# A minibinder for a Sphingomonadaceae DUF2513 domain-containing protein

The binder covers a helical face of this DUF2513 domain-containing protein, where small hydrophobic side chains sit beside glutamates, along with neighbouring polar loops.

Target sequence: MKRDMDKVRGVMLALEAKTGPFVLTYDTPSMGGTDDGAETVEYIVLLHSGGFLESTQRNVYRLSWAGHEFLDSVRDPEIWRQTKDGAAKIGSWSITLLGELAKGFLRAKAASLGLPIG

Starting binder, 94 residues: SEEGIKAMRKQVYRLLMEYFKDDPKLDVKDLKEDEVKVRELRDKDGNIVYIVAFKPANKENEIAIFVKGTYTDAEIVDLIRNPENSEPPEITNV

Folding the sequences together gives this model.
Amino acid sequence: MKRDMDKVRGVMLALEAKTGPFVLTYDTPSMGGTDDGAETVEYIVLLHSGGFLESTQRNVYRLSWAGHEFLDSVRDPEIWRQTKDGAAKIGSWSITLLGELAKGFLRAKAASLGLPIG
Amino acid sequence: SEEGIKAMRKQVYRLLMEYFKDDPKLDVKDLKEDEVKVRELRDKDGNIVYIVAFKPANKENEIAIFVKGTYTDAEIVDLIRNPENSEPPEITNV
């Protein structure tokens, strides 16, 4: 399965914006830049397998704590751009790698502003 | 595969027309085959699972179900009637 990391981030942003959990089988819109509901579901399954979503009952999903932390690290569009550029140079697009790259770019940004990290 | 996706789309579309064209709760009489969306996944055991989605005219959003590659027509029809019974796969792509 070829993943589009902009859609990964977009789906997560859309899930964060919902008032309640996402239910796959009754209300399956395109979201976060996906082409249709089937693609949305594919990204939901992907994100859940990575631990970025949690399931409270069958077909019901919300962002996990790890999902919120990842999203916070890539929320800034410039950090996201740098993260994607880094992943392209490494030749790896795993969600885990993207999160670590984003944290690294955030630390570098804080350092360049003279902020204590830690 | 692309062939499996096309076959699943045709199978689901045929079942929708055969069993649901007159269903008052699931208005699919004007649905086109290419409006049945199908994506292929592999679960943690390597088995094929399809995500199948379509939008009935009387619903705001698409209904999505998970269909194993080994499902019969009867099993698929049952899932279309009771989409909450489909079970999302566990996958290993992390």

The binder's strands lay I51, A53 and F66 over a patch formed by target A38, V41 and V45, while binder R39 forms salt bridges with target E39 and E42. Binder N61 and E62 meet the target loop around T28, and the binder's tail runs past target N59 and S49. All structures and outcomes here are computed predictions, and no binding has been measured.

## R39E and S86A

With R39E and S86A, predicted affinity falls below that of the starting design, which remains the current lead. On the binder's first strand, position 39 loses its salt bridges and, in a different pose, touches target I90. Loop residue 86 loses its backbone hydrogen bond to target N59. Repulsion from the target's glutamates is a likely cause, though neither mutation is tested alone.

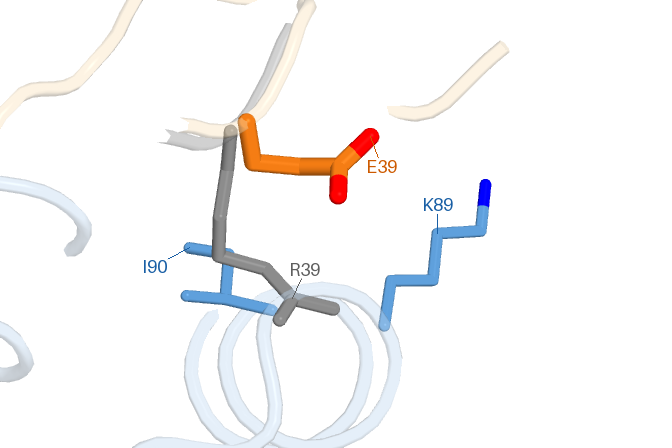
R39E near target K89 and I90, with the old binder laid onto the new pose (old side chain gray, new orange, target residues blue). Each close-up shows one of several predicted models, with close polar atoms joined by dashes; the text goes by what most predictions agree on, which may be fewer bonds.

## I51K and E62I

Predicted affinity is far lower with I51K and E62I, and the variant cannot be placed reliably. Binder I51, on the second strand, normally rests against target A38, V41 and E42, where lysine may bury a charge. Binder E62 hydrogen-bonds to target T28 and G37, an arrangement that branched, nonpolar isoleucine could disturb.

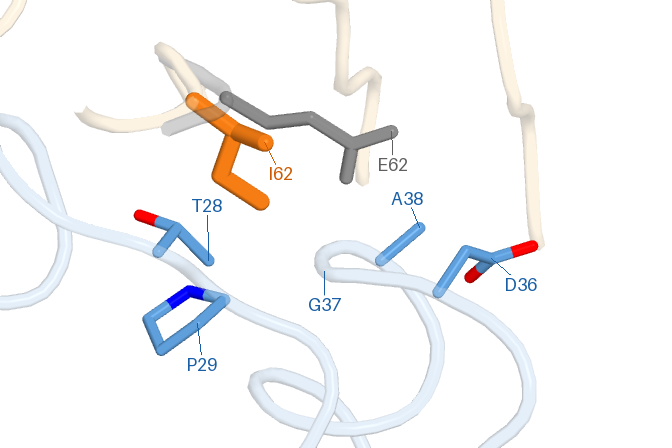
E62I by target T28, D36 and G37, with the variant laid onto the earlier pose.

## I91A and V94I

The tail mutations I91A and V94I lower predicted affinity and leave the pose uncertain. In the current lead, I91 lies against target V45 and S49, whereas V94 only grazes target L46. Lost hydrophobic bulk at 91 seems the likelier explanation.

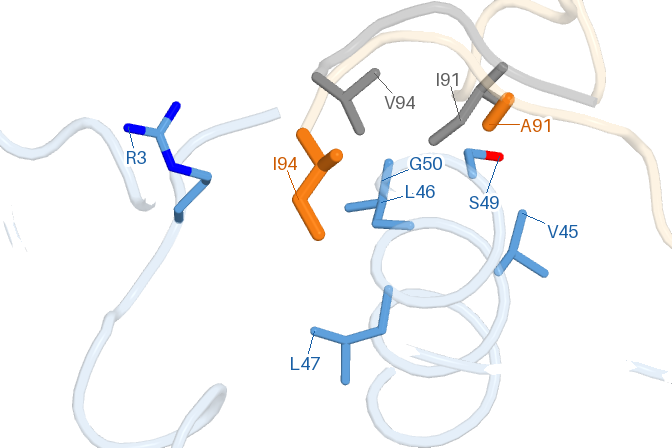
I91A and V94I with target V45, L46 and S49.

## L41F and N61H

Combining L41F and N61H makes predicted affinity fall sharply, and no dependable pose emerges. Binder L41, on the first strand, ordinarily touches target E42, and binder N61 hydrogen-bonds to target D27 beside P29. Either new ring may fit its site poorly.

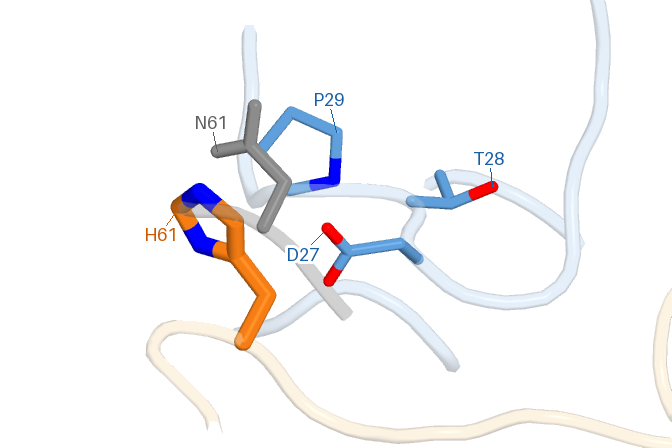
N61H beside target D27, T28 and P29.

## E3K and N93D

Predicted affinity rises greatly with E3K and N93D, and this variant becomes the current lead. Position 3, in the binder's first helix, has no stable target contact before or after. Tail residue 93 goes from brushing target R3, L46 and S49 to brushing only L46. These contacts do not explain the gain.

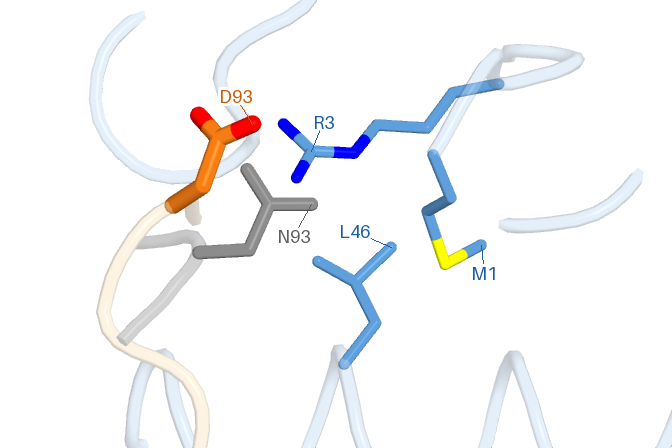
N93D with target M1, R3 and L46.

## R39H and I91Y

The variant carrying R39H and I91Y has much lower predicted affinity, and its placement is unresolved. Short and mostly neutral, histidine probably cannot maintain the salt bridges to target E39 and E42. Tyrosine may also crowd the spot where binder I91 meets target V45, L46 and S49.

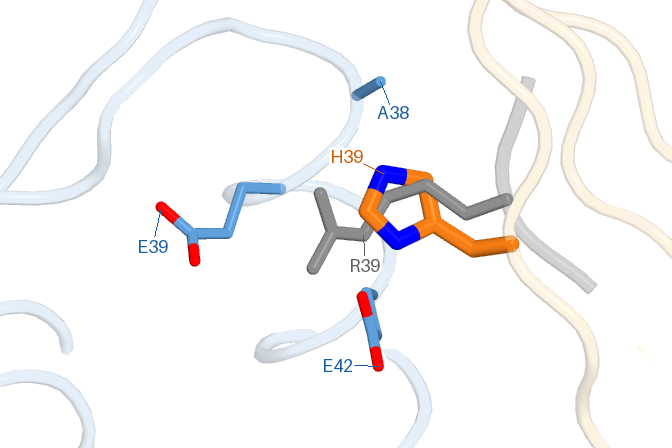
R39H with target A38, E39 and E42.

## E62W and T92Y

E62W and T92Y raise predicted affinity, and both join the current lead. Binder W62 gives up glutamate's hydrogen bonds to the backbone of target G37 and A38, but keeps the backbone pairing with T28 and lies against T28, P29, D36 and G37. Replacing a negative charge near target D36 with a broad ring plausibly helps. Binder Y92 adds a faint contact with target S49 and may also contribute.

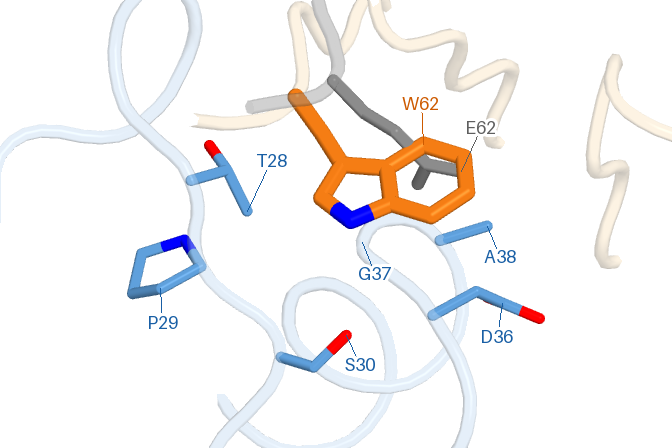
E62W among target T28, P29, D36 and G37.

## N61Y and N85D

Predicted affinity falls steeply with N61Y and N85D. Binder residue 61 abandons its hydrogen bond to target D27 and lies against T25 and Y26 instead. Binder D85 gains a backbone hydrogen bond to target R58, previously only brushed, but binder A64 loses its backbone pairing with target T25, and binder W62 and P83 lose contact with target D36 and Y26, respectively. The tyrosine may be displacing the adjoining loops.

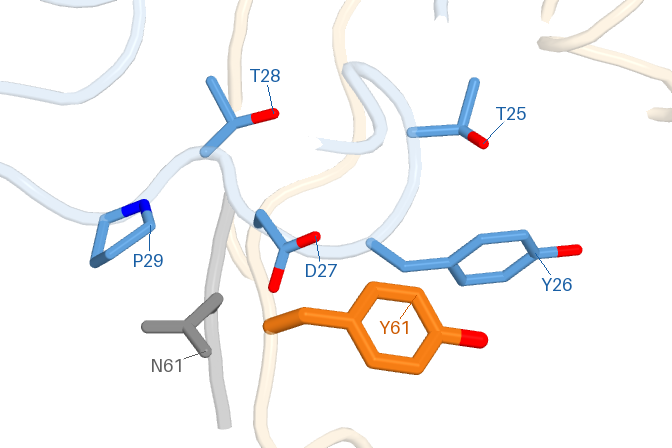
N61Y along target residues T25 to P29.

## V38L and D93N

V38L with D93N leaves predicted affinity about the same, so the current lead stays. Either side chain at binder strand position 38 just skims target A38. Binder D93 by now touches target S94 and I95 and hydrogen-bonds to I95 and T96; asparagine loses these interactions, keeping contact with S49 and G50. Those bonds appear dispensable here, unless V38L or a new hydrogen bond from binder W62 to target S30 compensates.

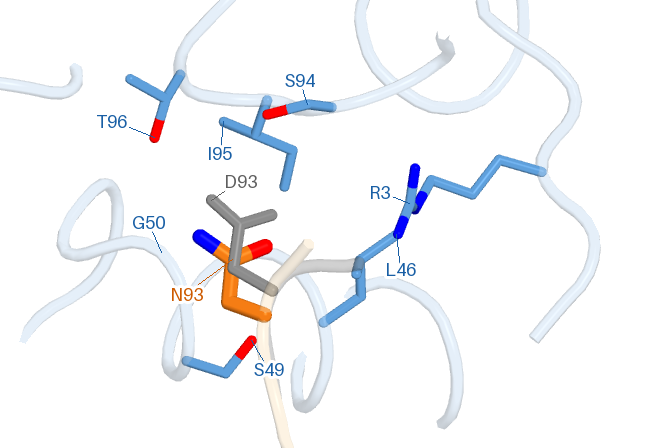
D93N with target S49, G50, I95 and T96.

## R39M and L41F

Predicted affinity is far lower for R39M with L41F, and the pose is unreliable. Methionine keeps much of arginine's length but cannot form salt bridges with target E39 and E42. Phenylalanine replaces a leucine nestled against target E42 and V45. Both variants containing L41F fare badly, but each carries another plausible culprit.

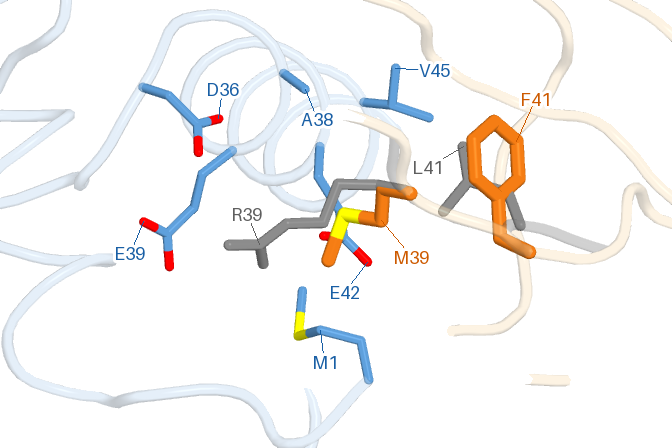
R39M and L41F by target E39, E42 and V45, with the variant laid onto the earlier pose.

## N61D and D93N

Pairing N61D with D93N lowers predicted affinity. Binder residue 61 trades its hydrogen bond to target D27 for a close approach of like charges, and binder N93 retains only its contact with target S49. Since D93N is tolerated alongside V38L, repulsion at 61 is the more probable cause.

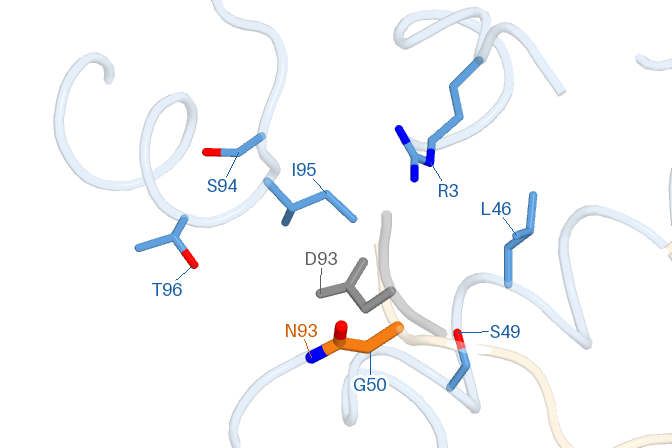
D93N near target S49, S94, I95 and T96.

## E84R and V94T

Predicted affinity is higher with E84R and V94T, making this variant the current lead. Binder loop residue 84 still leans on target Y26 but no longer hydrogen-bonds to it, and its backbone bond moves from target R58 to N59. Binder residue 94 keeps its backbone bond to target R3. Meanwhile, binder W62 exchanges close packing with target T28 and P29 for hydrogen bonds to D27 and S30, and binder F66 shifts from target L24 to T25. The benefit may come from this wider adjustment.

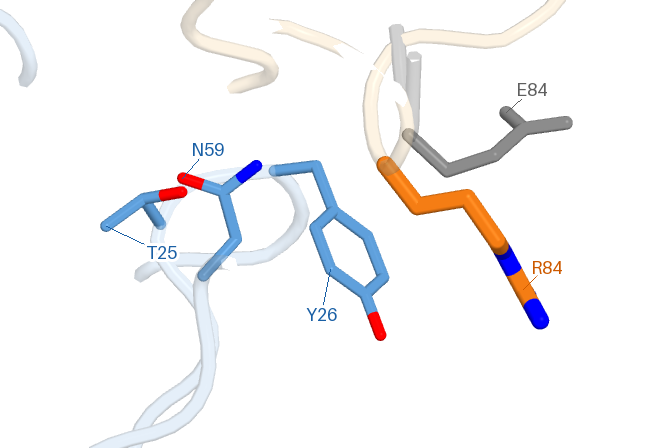
E84R with target T25, Y26 and N59.

## W62N and T94V

W62N and T94V bring a large fall in predicted affinity. Binder N62 holds on to target T28 but lacks tryptophan's contacts with D27, S30, D36 and G37. Binder V94 preserves the backbone bond to target R3, which points to the missing ring as the main cost.

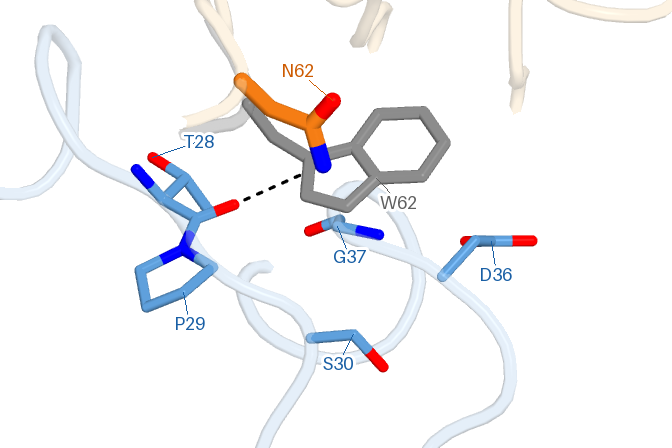
W62N with target T28, S30, D36 and G37.

## W62N and I91K

When W62N comes with I91K, predicted affinity is again far lower, and this time no pose is trustworthy. Besides removing the tryptophan, the variant puts a charge where binder I91 covers target V45 and L46, a hydrophobic surface that probably suits lysine poorly.

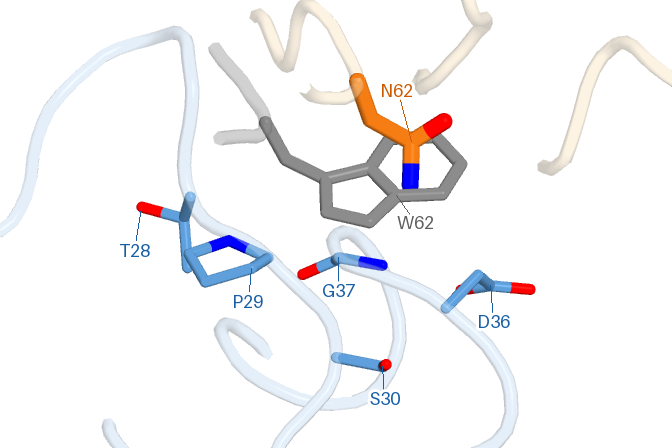
W62N beside target T28, P29 and D36.

## F66Q and T94W

Predicted affinity falls heavily with F66Q and T94W. On the binder's third strand, F66 covers target T25, V41 and V45, whereas glutamine scarcely reaches V41 and N59. Binder W94 replaces the backbone bond to target R3 with contacts across R3, L46, L47 and G50, while neighbouring D93 loses touch with target G50 and S94. The new tail contacts apparently cannot offset an uncovered hydrophobic patch, or are themselves disruptive.

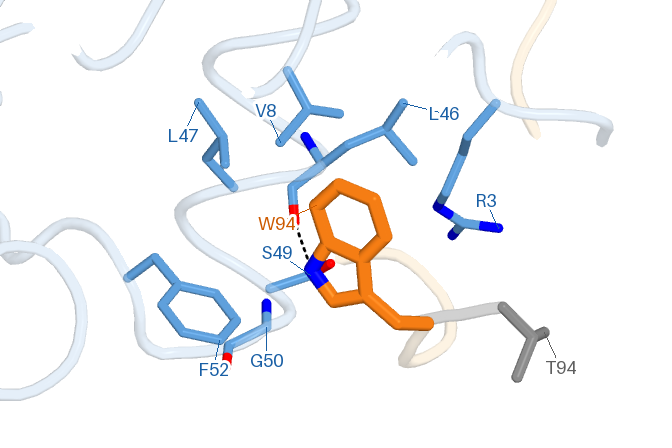
T94W among target R3, L46, L47 and G50.

## I51F and E87Q

I51F plus E87Q gives much lower predicted affinity, with the binder's position left in doubt. Phenylalanine may be too bulky against target A38, V41 and E42, and neutralizing binder loop residue E87 removes its salt bridge to target R58. Either could account for the fall.

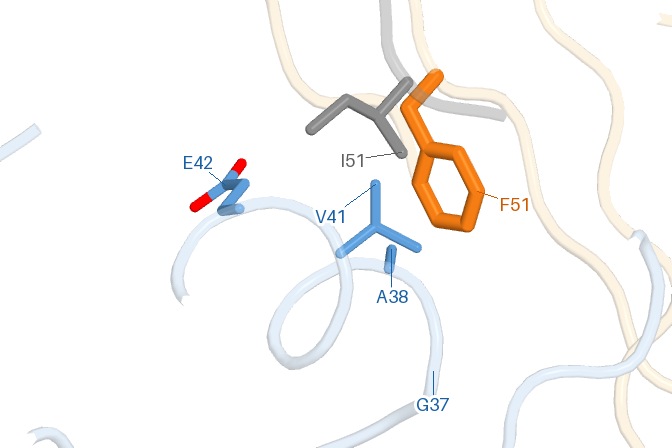
I51F with target A38, V41 and E42.

## R84K and Y92H

Predicted affinity is essentially unchanged by R84K and Y92H, and neither is kept. Binder K84 reproduces arginine's contacts with target Y26 and N59, and binder H92, like tyrosine, only grazes target R3, L46 and S49. Binder A64 loses its backbone pairing with target T25 at no evident net cost.

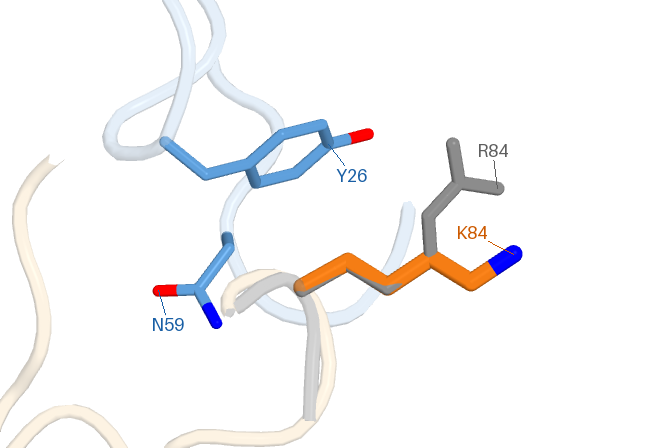
R84K with target Y26 and N59.

## What the target wants from a binder

The best design carries E3K, E62W, E84R, T92Y, N93D and V94T. Its predicted affinity is far higher than the starting design's, and its interface is modelled with confidence.

Final sequence: SEKGIKAMRKQVYRLLMEYFKDDPKLDVKDLKEDEVKVRELRDKDGNIVYIVAFKPANKENWIAIFVKGTYTDAEIVDLIRNPRNSEPPEIYDT

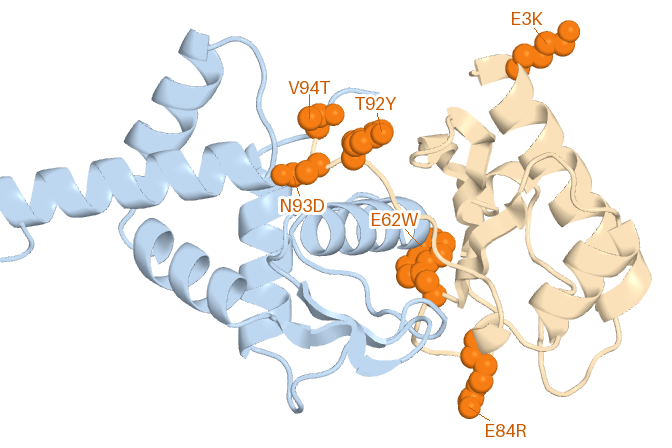
The final complex, with the target pale blue, the binder pale orange and side chains that differ from the start as orange spheres.

The predictions favor hydrophobic cover for the target helix, supplied by binder L41, I51, F66 and I91, with a positive R39 facing target E39 and E42. Against the target loops, they favor a small, neutral hydrogen-bonding residue at binder position 61 and tryptophan at 62, along with backbone pairing. Binder E87 complements target R58, while binder positions 84, 92 and 93 appear to tolerate similar side chains.

Variants are predicted to fare worse when they remove the binder's positive charge at 39, put charged or polar groups at 51, 66 or 91, shrink 62 or 91, or place an acid at 61. Aromatic rings at 41, 51, 61 and 91 are also disfavored. Because every variant changes two positions, these preferences for individual residues remain inferences.